Substitutions in a minibinder against ribonuclease P protein component

The target is the ribonuclease P protein component from a Legionellales bacterium.

Target sequence: MTASYLREGFRFYNRLQRPTEFAAVFASNNKSSDEVFLFLARKNGTDIARLGVTVPKRHITKAVDRNRAKRIIRESFRLQKKKLKGMDVVVLVKKEINKNKSKYADALNRHWEKVTE

Starting binder sequence: MSEKQKEELEFMIDALVDQAIEQGEDYSSKEALEKLAKVFKQYFYNGDSSRYEEAAKLLKESISESMYDELMEALSVVYPVKIIKKKQ

In silico complex, binder last:
Amino acid sequence: MTASYLREGFRFYNRLQRPTEFAAVFASNNKSSDEVFLFLARKNGTDIARLGVTVPKRHITKAVDRNRAKRIIRESFRLQKKKLKGMDVVVLVKKEINKNKSKYADALNRHWEKVTE
Amino acid sequence: MSEKQKEELEFMIDALVDQAIEQGEDYSSKEALEKLAKVFKQYFYNGDSSRYEEAAKLLKESISESMYDELMEALSVVYPVKIIKKKQ
Repeated sequence: MTASYLREGFRFYNRLQRPTEFAAVFASNNKSSDEVFLFLARKNGTDIARLGVTVPKRHITKAVDRNRAKRIIRESFRLQKKKLKGMDVVVLVKKEINKNKSKYADALNRHWEKVTE
Repeated sequence: MSEKQKEELEFMIDALVDQAIEQGEDYSSKEALEKLAKVFKQYFYNGDSSRYEEAAKLLKESISESMYDELMEALSVVYPVKIIKKKQ
């Protein structure tokens, strides 16, 4: 087990889960959007970063594709966790994501930077 | 309400329902929650409050009271129509 795994992991407490937690982020004016992703974010008054990922079935019908989209976004979040300390972020996936995850890395990083400004 | 605002509200409703489903352990709750999402979107487009009441009653019978209360609270934050709270 490496130090990078412990430092950059996606742990239970880094996850937004409850509807009211999502709703608090949705009420925010802090957003960044493109054709594929909608990011919304708010400060949470703590020292930790939290992420909620939503992949609606009406946009991506296959479960394997939804799970892949979540993994791509969670991996990107793990690498940005220090920058995102004190932020709750919800990411909505608006359309199908290509299997080549490296195609989205720059776009995701741009969104993380935008919502932390 | 603009078309962009309608689209974003639909995403938010879907997200809140999906999180309620993930918190529930009962597969019948999932079906009821998905039906509720459709009714709320239709109310949003058509303005028919009677469909809220019917869907809310059915959902209340299908999920725990605490999950129902939390979902209705979450919806009131993202859609500031106070229809749901006036039924008391």

All structures and binding effects described here were predicted by computation, and none was measured in a laboratory.

The first variant made two substitutions in the starting binder, D18->H and E34->W. D18 had grazed target T54, V55 and P56, while E34 had only brushed target K57. The modelled interface was about as good as before, so the starting design remained the baseline. Neither new ring found a steady contact, which suggests that extra bulk offered little at these peripheral positions. Binder E10 lost its salt bridge to target R58 at no evident net cost.

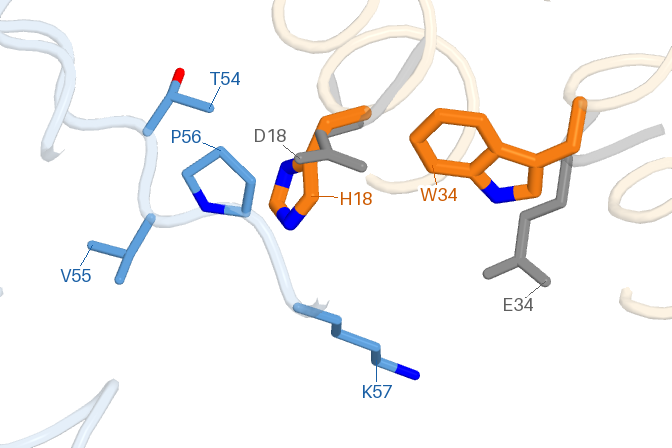
D18->H and E34->W near target T54, V55, P56 and K57, with old side chains in gray, new ones in orange and target residues in blue. The close-ups each come from a single predicted structure, whose polar contacts are dashed; the text counts only contacts that most of the models share.

Q23->E was paired with K30->W. Binder Q23 had lightly touched target Q17, R18 and P19, and K30 had sat near the like charge of target K57. The pair was computed to be unfavorable. The binder could no longer be placed with confidence, leaving the cause unclear, but removing a possible repulsion was evidently not enough.

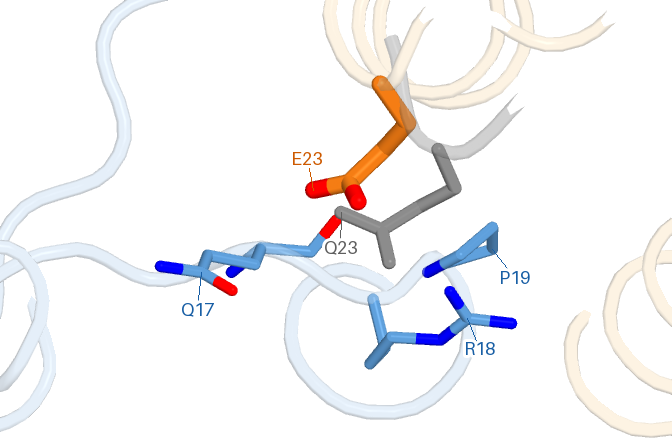
Q23->E beside target Q17, R18 and P19.

L16->Y and Q19->T altered the binder's first helix, where L16 had nestled against target P19, F22, A23 and F26, and Q19 had rested on P19 and F22. The modelled interface deteriorated, and no reliable binding arrangement emerged. Tyrosine may have been too large and polar for this hydrophobic patch, though threonine, a weaker helix former, could also have contributed.

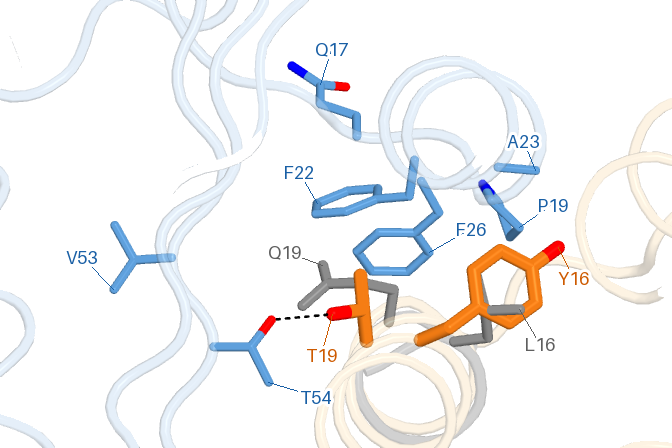
L16->Y and Q19->T with target residues including P19, F22, A23 and F26.

In the binder's fourth helix came E70->D and A74->M. E70 had lain along target R18, P19 and T20, with a salt bridge to R18 and a hydrogen bond to T20, and A74 had sat against P19 and T20. These substitutions were computed to be unfavorable, and the binder's placement became uncertain. Aspartate keeps the charge but may have lacked the reach, while methionine may have crowded a space suited to alanine.

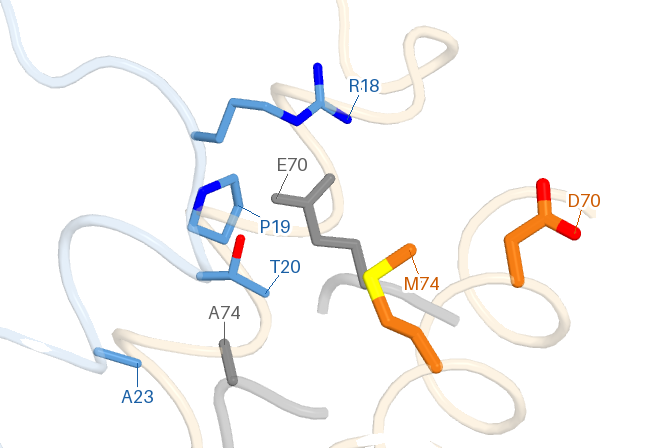
E70->D and A74->M, overlaid on the earlier design's pose, near target R18, P19, T20 and A23.

Another variant combined A15->Y with K41->Q. Binder A15 had been tucked against target F26 and T54, and K41 had stood near the positive charge of target R58. The modelled interface deteriorated. With no trustworthy model of the complex, one can only infer that tyrosine overfilled a tight space, outweighing any relief from neutralizing the lysine.

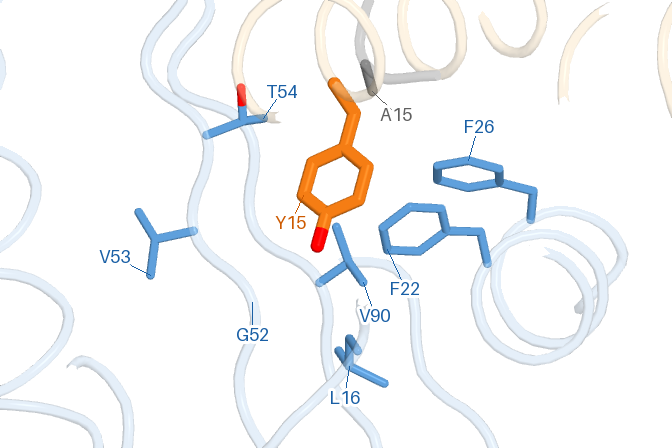
A15->Y among target residues including F22, F26 and T54.

F11->L and D18->E were tried next. Binder F11 had leaned on target H59, L92 and K94, while D18 had skimmed T54, V55 and P56. The modelled interface improved greatly, and this variant became the baseline. L11 kept L92 and K94 but left H59, and E18 only grazed T54. Elsewhere, binder E8 gained contact with target L38, M12 with L40, and A15 with F22. The smaller leucine may have let the whole helix settle more snugly, although its effect cannot be separated from that of E18.

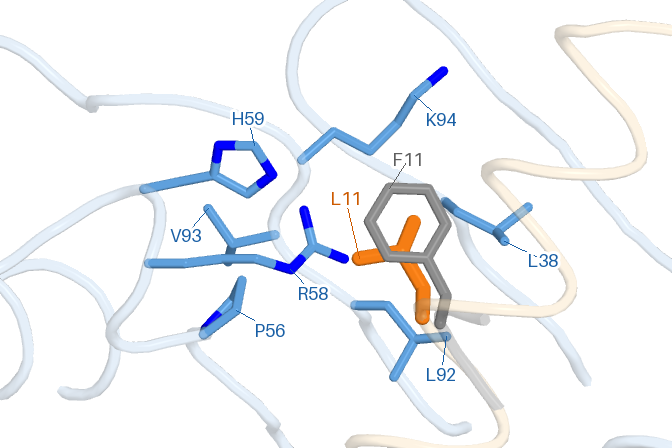
F11->L with target residues including L38, H59, L92 and K94.

L58->K and V81->I changed binder residues in the third and fifth helices, neither of which had touched the target steadily. The pair was computed to be favorable and was carried forward. The new side chains also stayed clear of the target, so contacts did not explain the gain. An effect on the binder's own fold is possible.

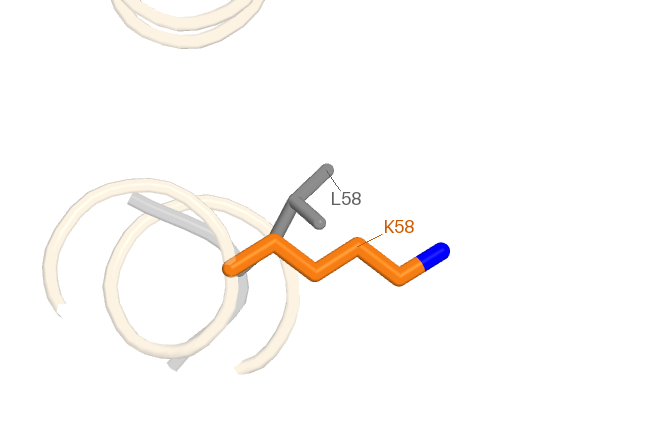
L58->K, with no target residue close enough to be drawn.

E8->D and E70->N shortened two binder glutamates. E8 had formed a salt bridge with target K31 and rested on L38. E70 had held target R18, P19 and T20, bonding to both the side chain and backbone of T20. The modelled interface deteriorated. D8 kept L38 but lost the bridge, N70 merely touched T20, and binder A74 slipped off T20. Binder K4 also neared the like charge of target K94. A new bridge from binder E18 to target K70 apparently could not offset these setbacks.

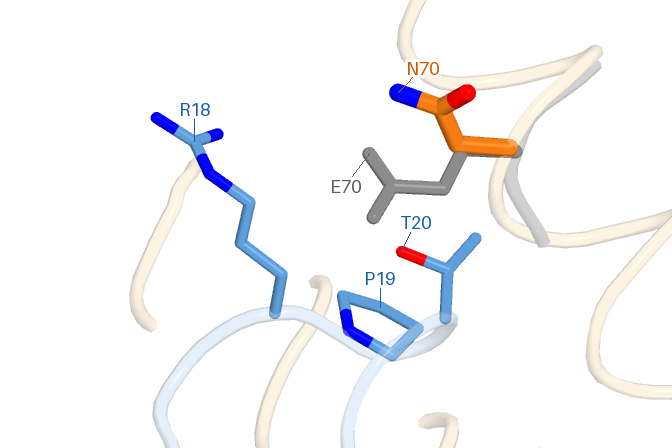
E70->N beside target R18, P19 and T20.

E70->N was then combined with Q23->E. In this baseline, binder Q23 had hydrogen-bonded to target R18, which was also the salt-bridge partner of E70. The combination was computed to be unfavorable. E23 took up a salt bridge with R18, but N70 again kept only a touch on T20, and binder A74 lost that residue. Supplying the charge from another position seemingly did not replace the packing and hydrogen bonds of E70.

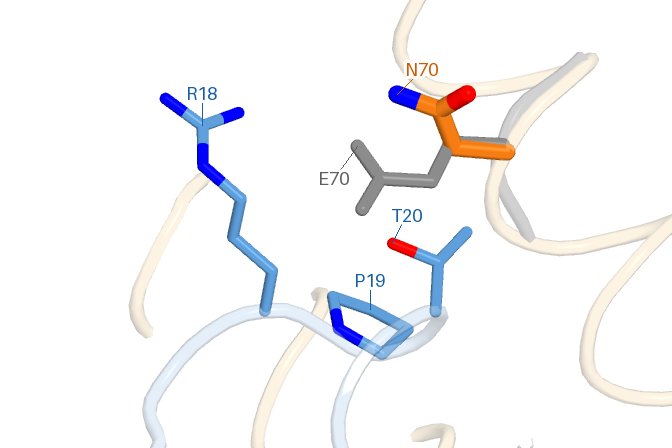
E70->N with target R18, P19 and T20.

E8->D returned alongside I21->Q. Binder E8 had engaged target K31 and L38, whereas I21 had no lasting target contact. The modelled interface deteriorated. This time D8 kept both partners, Q21 stayed away from the target, and binder E18 gained a bridge to target K70, so the contacts offered no explanation. Aspartate's poorer fit to helices, or lost hydrophobic packing within the binder, might have mattered.

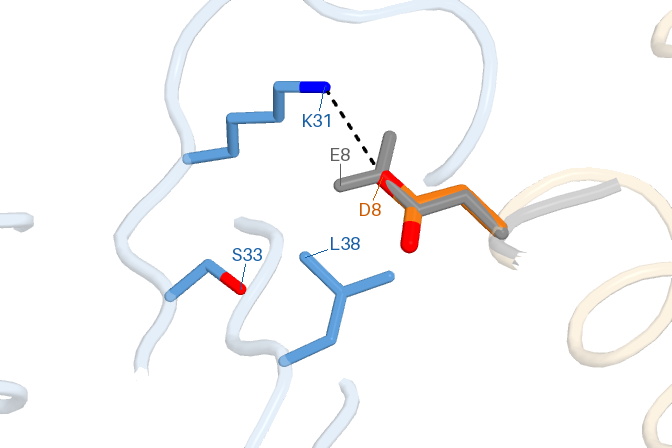
E8->D near target K31, S33 and L38.

The following variant carried A15->V and K41->R. Binder A15 had fitted against target F22, F26 and T54, and K41 had been close to target R58. The pair was computed to be strongly unfavorable, yielding no dependable binding arrangement. Arginine preserved the like-charge pairing, and even valine may have been too bulky at position 15, in keeping with the earlier tyrosine result.

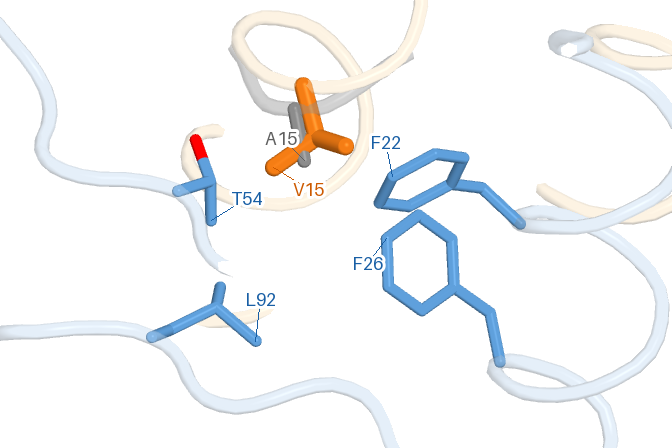
A15->V among target F22, F26, T54 and L92.

V17->I was introduced with Q19->A. Binder V17 had made no steady target contact, while Q19 had lain against target Q17, P19 and F22. The modelled interface improved, and both substitutions joined the baseline. A19 retained P19 and F22, I17 remained off the interface, and binder A74 lost target T20. Since no contact was gained, the benefit may have come from placing a small, helix-favoring side chain against a nonpolar surface, or from better internal packing by isoleucine.

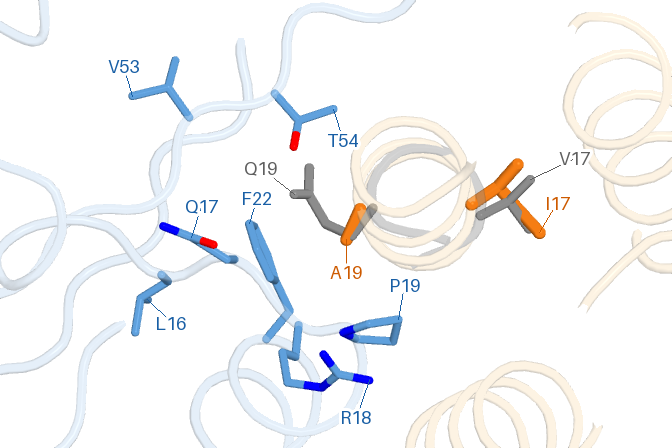
Q19->A and V17->I with target residues including Q17, P19 and F22.

Q23->E was tested with K85->L. Binder Q23 had hydrogen-bonded to target R18, and K85 had no regular target partner. This variant was computed to be unfavorable. E23 rested on target Q17 without bridging to R18, and L85 found no partner. Every variant containing E23 had fared worse, hinting that the neutral amide suited this position better, though the substitution was never tested alone.

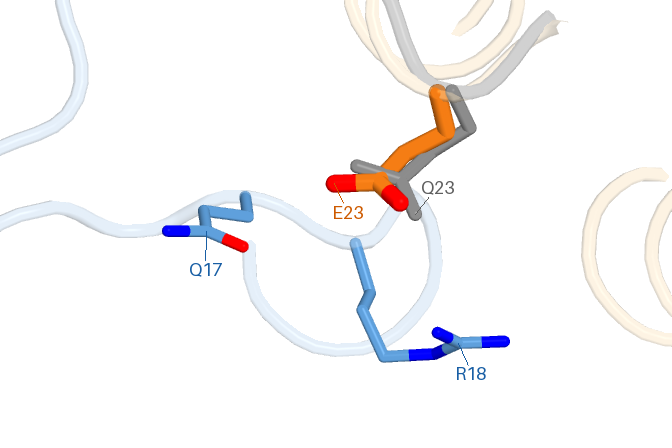
Q23->E near target Q17 and R18.

E8->W and E70->L put hydrophobic side chains in place of the binder glutamates that had bridged to target K31 and R18. The modelled interface deteriorated sharply. W8 spread over target F26, L38 and L40, while L70 touched only P19. Binder A74 and V78 gained target T20 and A23, respectively, but M12 lost L40, L16 lost F26, and Q23 lost its bond to R18. The added nonpolar contact probably could not repay the missing polar bonds and the disturbed central packing.

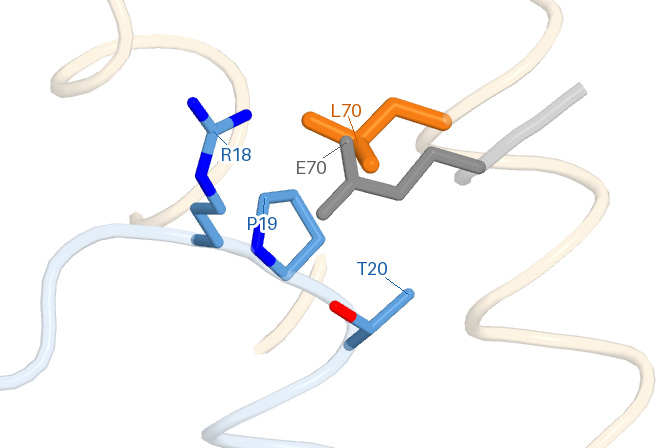
E70->L beside target R18, P19 and T20.

L11->A and L16->F shrank one binder leucine and enlarged another. L11 had contacted target P56, L92 and K94, and L16 had covered P19, F22, A23 and F26. The result was computed to be highly unfavorable, with the binder's position left unresolved. Alanine may have left a gap, phenylalanine may have caused crowding, or both.

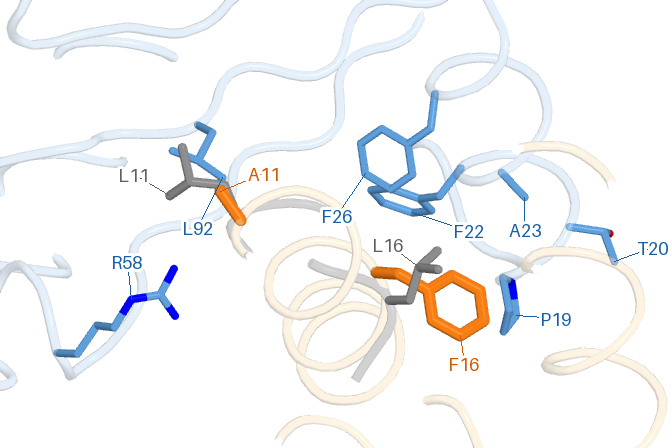
L11->A and L16->F with target residues including P19, F22, F26 and L92.

L16->F was also paired with E10->R. Binder L16 had occupied the patch around target F22 and F26, and E10 had formed a salt bridge with target R58. The modelled interface deteriorated substantially. F16 kept P19 and A23 but lost both target phenylalanines, and R10 only brushed R58. Binder E70 lost its packing against target R18, and Q23 shifted from R18 to Q17. A new hydrogen bond from binder E7 to target H59 did not compensate. The larger ring probably could not sit where leucine had.

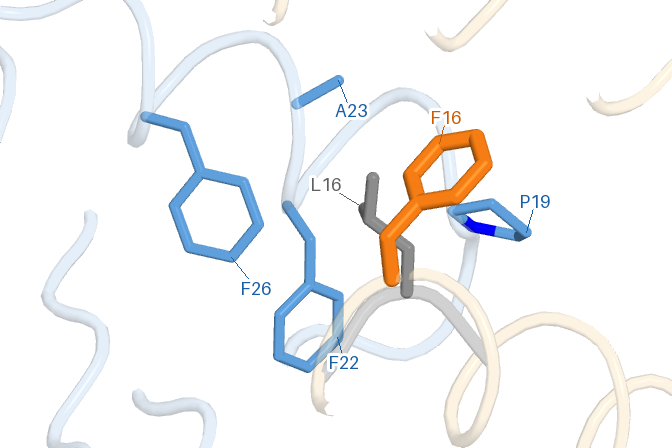
L16->F against target P19, F22, A23 and F26.

E10->K came with A32->L. Binder E10 had been paired with target R58, while A32 had no steady target contact. The substitutions were computed to be favorable and entered the baseline. K10 lay against R58, and binder E7 took over the salt bridge while hydrogen-bonding to target H59. Binder K30 and K41 no longer sat near like charges, and Q23 traded target R18 for Q17. L32 stayed off the interface but may have supported the fold. Thus a charge reversal was tolerated when a nearby glutamate could step in, which also makes F16 the likelier liability in the preceding variant.

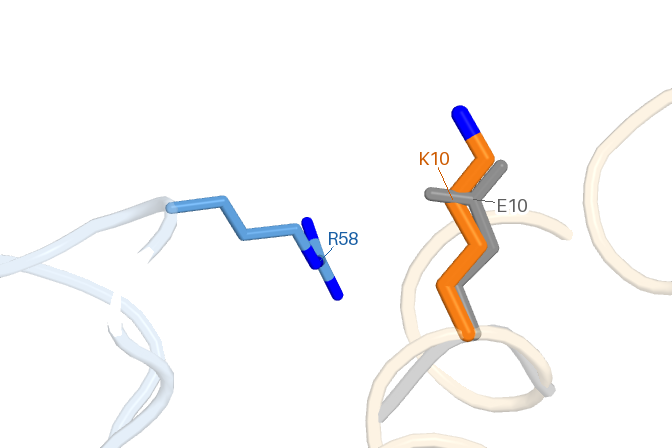
E10->K next to target R58.

L16->V and A74->I introduced side chains that branch close to the backbone. Binder L16 had spanned target P19, F22, A23 and F26, and A74 had touched P19 and T20. The modelled interface deteriorated markedly. V16 reached only F26, and I74 made no steady contact. Binder E34 lost its bridge to target K57, Y45 its hydrogen bond to R58, and M67 its contact with P19. Such scattered losses suggest that the binder shifted, perhaps because valine was too short or isoleucine too bulky.

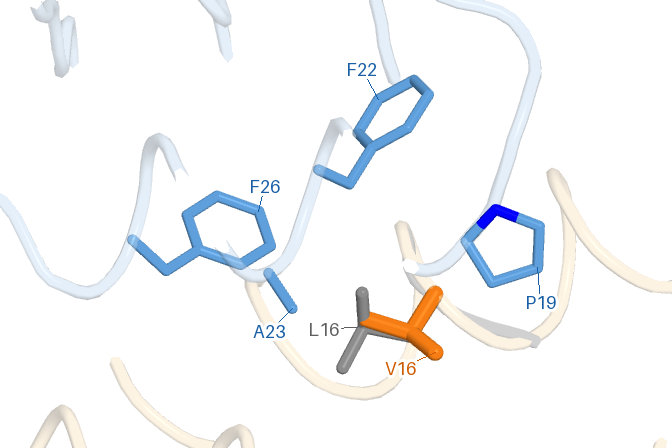
L16->V with target P19, F22, A23 and F26.

The best design overall carried E10->K, F11->L, V17->I, D18->E, Q19->A, A32->L, L58->K and V81->I. Its modelled interface was confidently placed and greatly improved over the start.

Final binder sequence: MSEKQKEELKLMIDALIEAAIEQGEDYSSKELLEKLAKVFKQYFYNGDSSRYEEAAKKLKESISESMYDELMEALSVVYPIKIIKKKQ

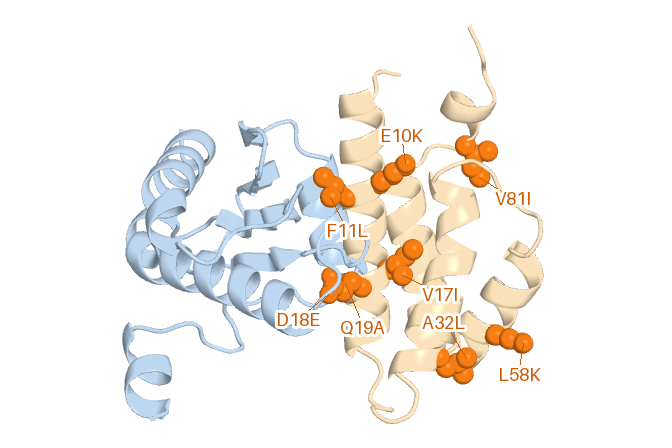
The final complex, with the target in pale blue, the binder in pale orange and side chains that differ from the start as orange spheres.

Although paired substitutions leave individual effects uncertain, the predictions favor closely sized nonpolar side chains over target P19, F22, A23 and F26. Binder position 16 did best as leucine, and positions 15, 19 and 74 as alanine, with M12, M67, V77 and V78 completing the contact. Leucine at binder position 11 suited target P56 and L92.

Around this core, the predictions favor acidic side chains that reach the target's positive charges: binder E70 for target R18 and for hydrogen bonds to T20, E8 for K31, E7 and D14 for R58, E18 for K70, and E34 for K57. Binder Y45 added a hydrogen bond to R58, while position 10 did not need to be acidic.

The predictions argue against enlarging binder A15 or A74, resizing L16, trimming L11 to alanine, making Q23 acidic, and shortening E8 or E70 or making them hydrophobic. They also favor attention to positions off the interface, since one gain came entirely from residues with no steady target contact.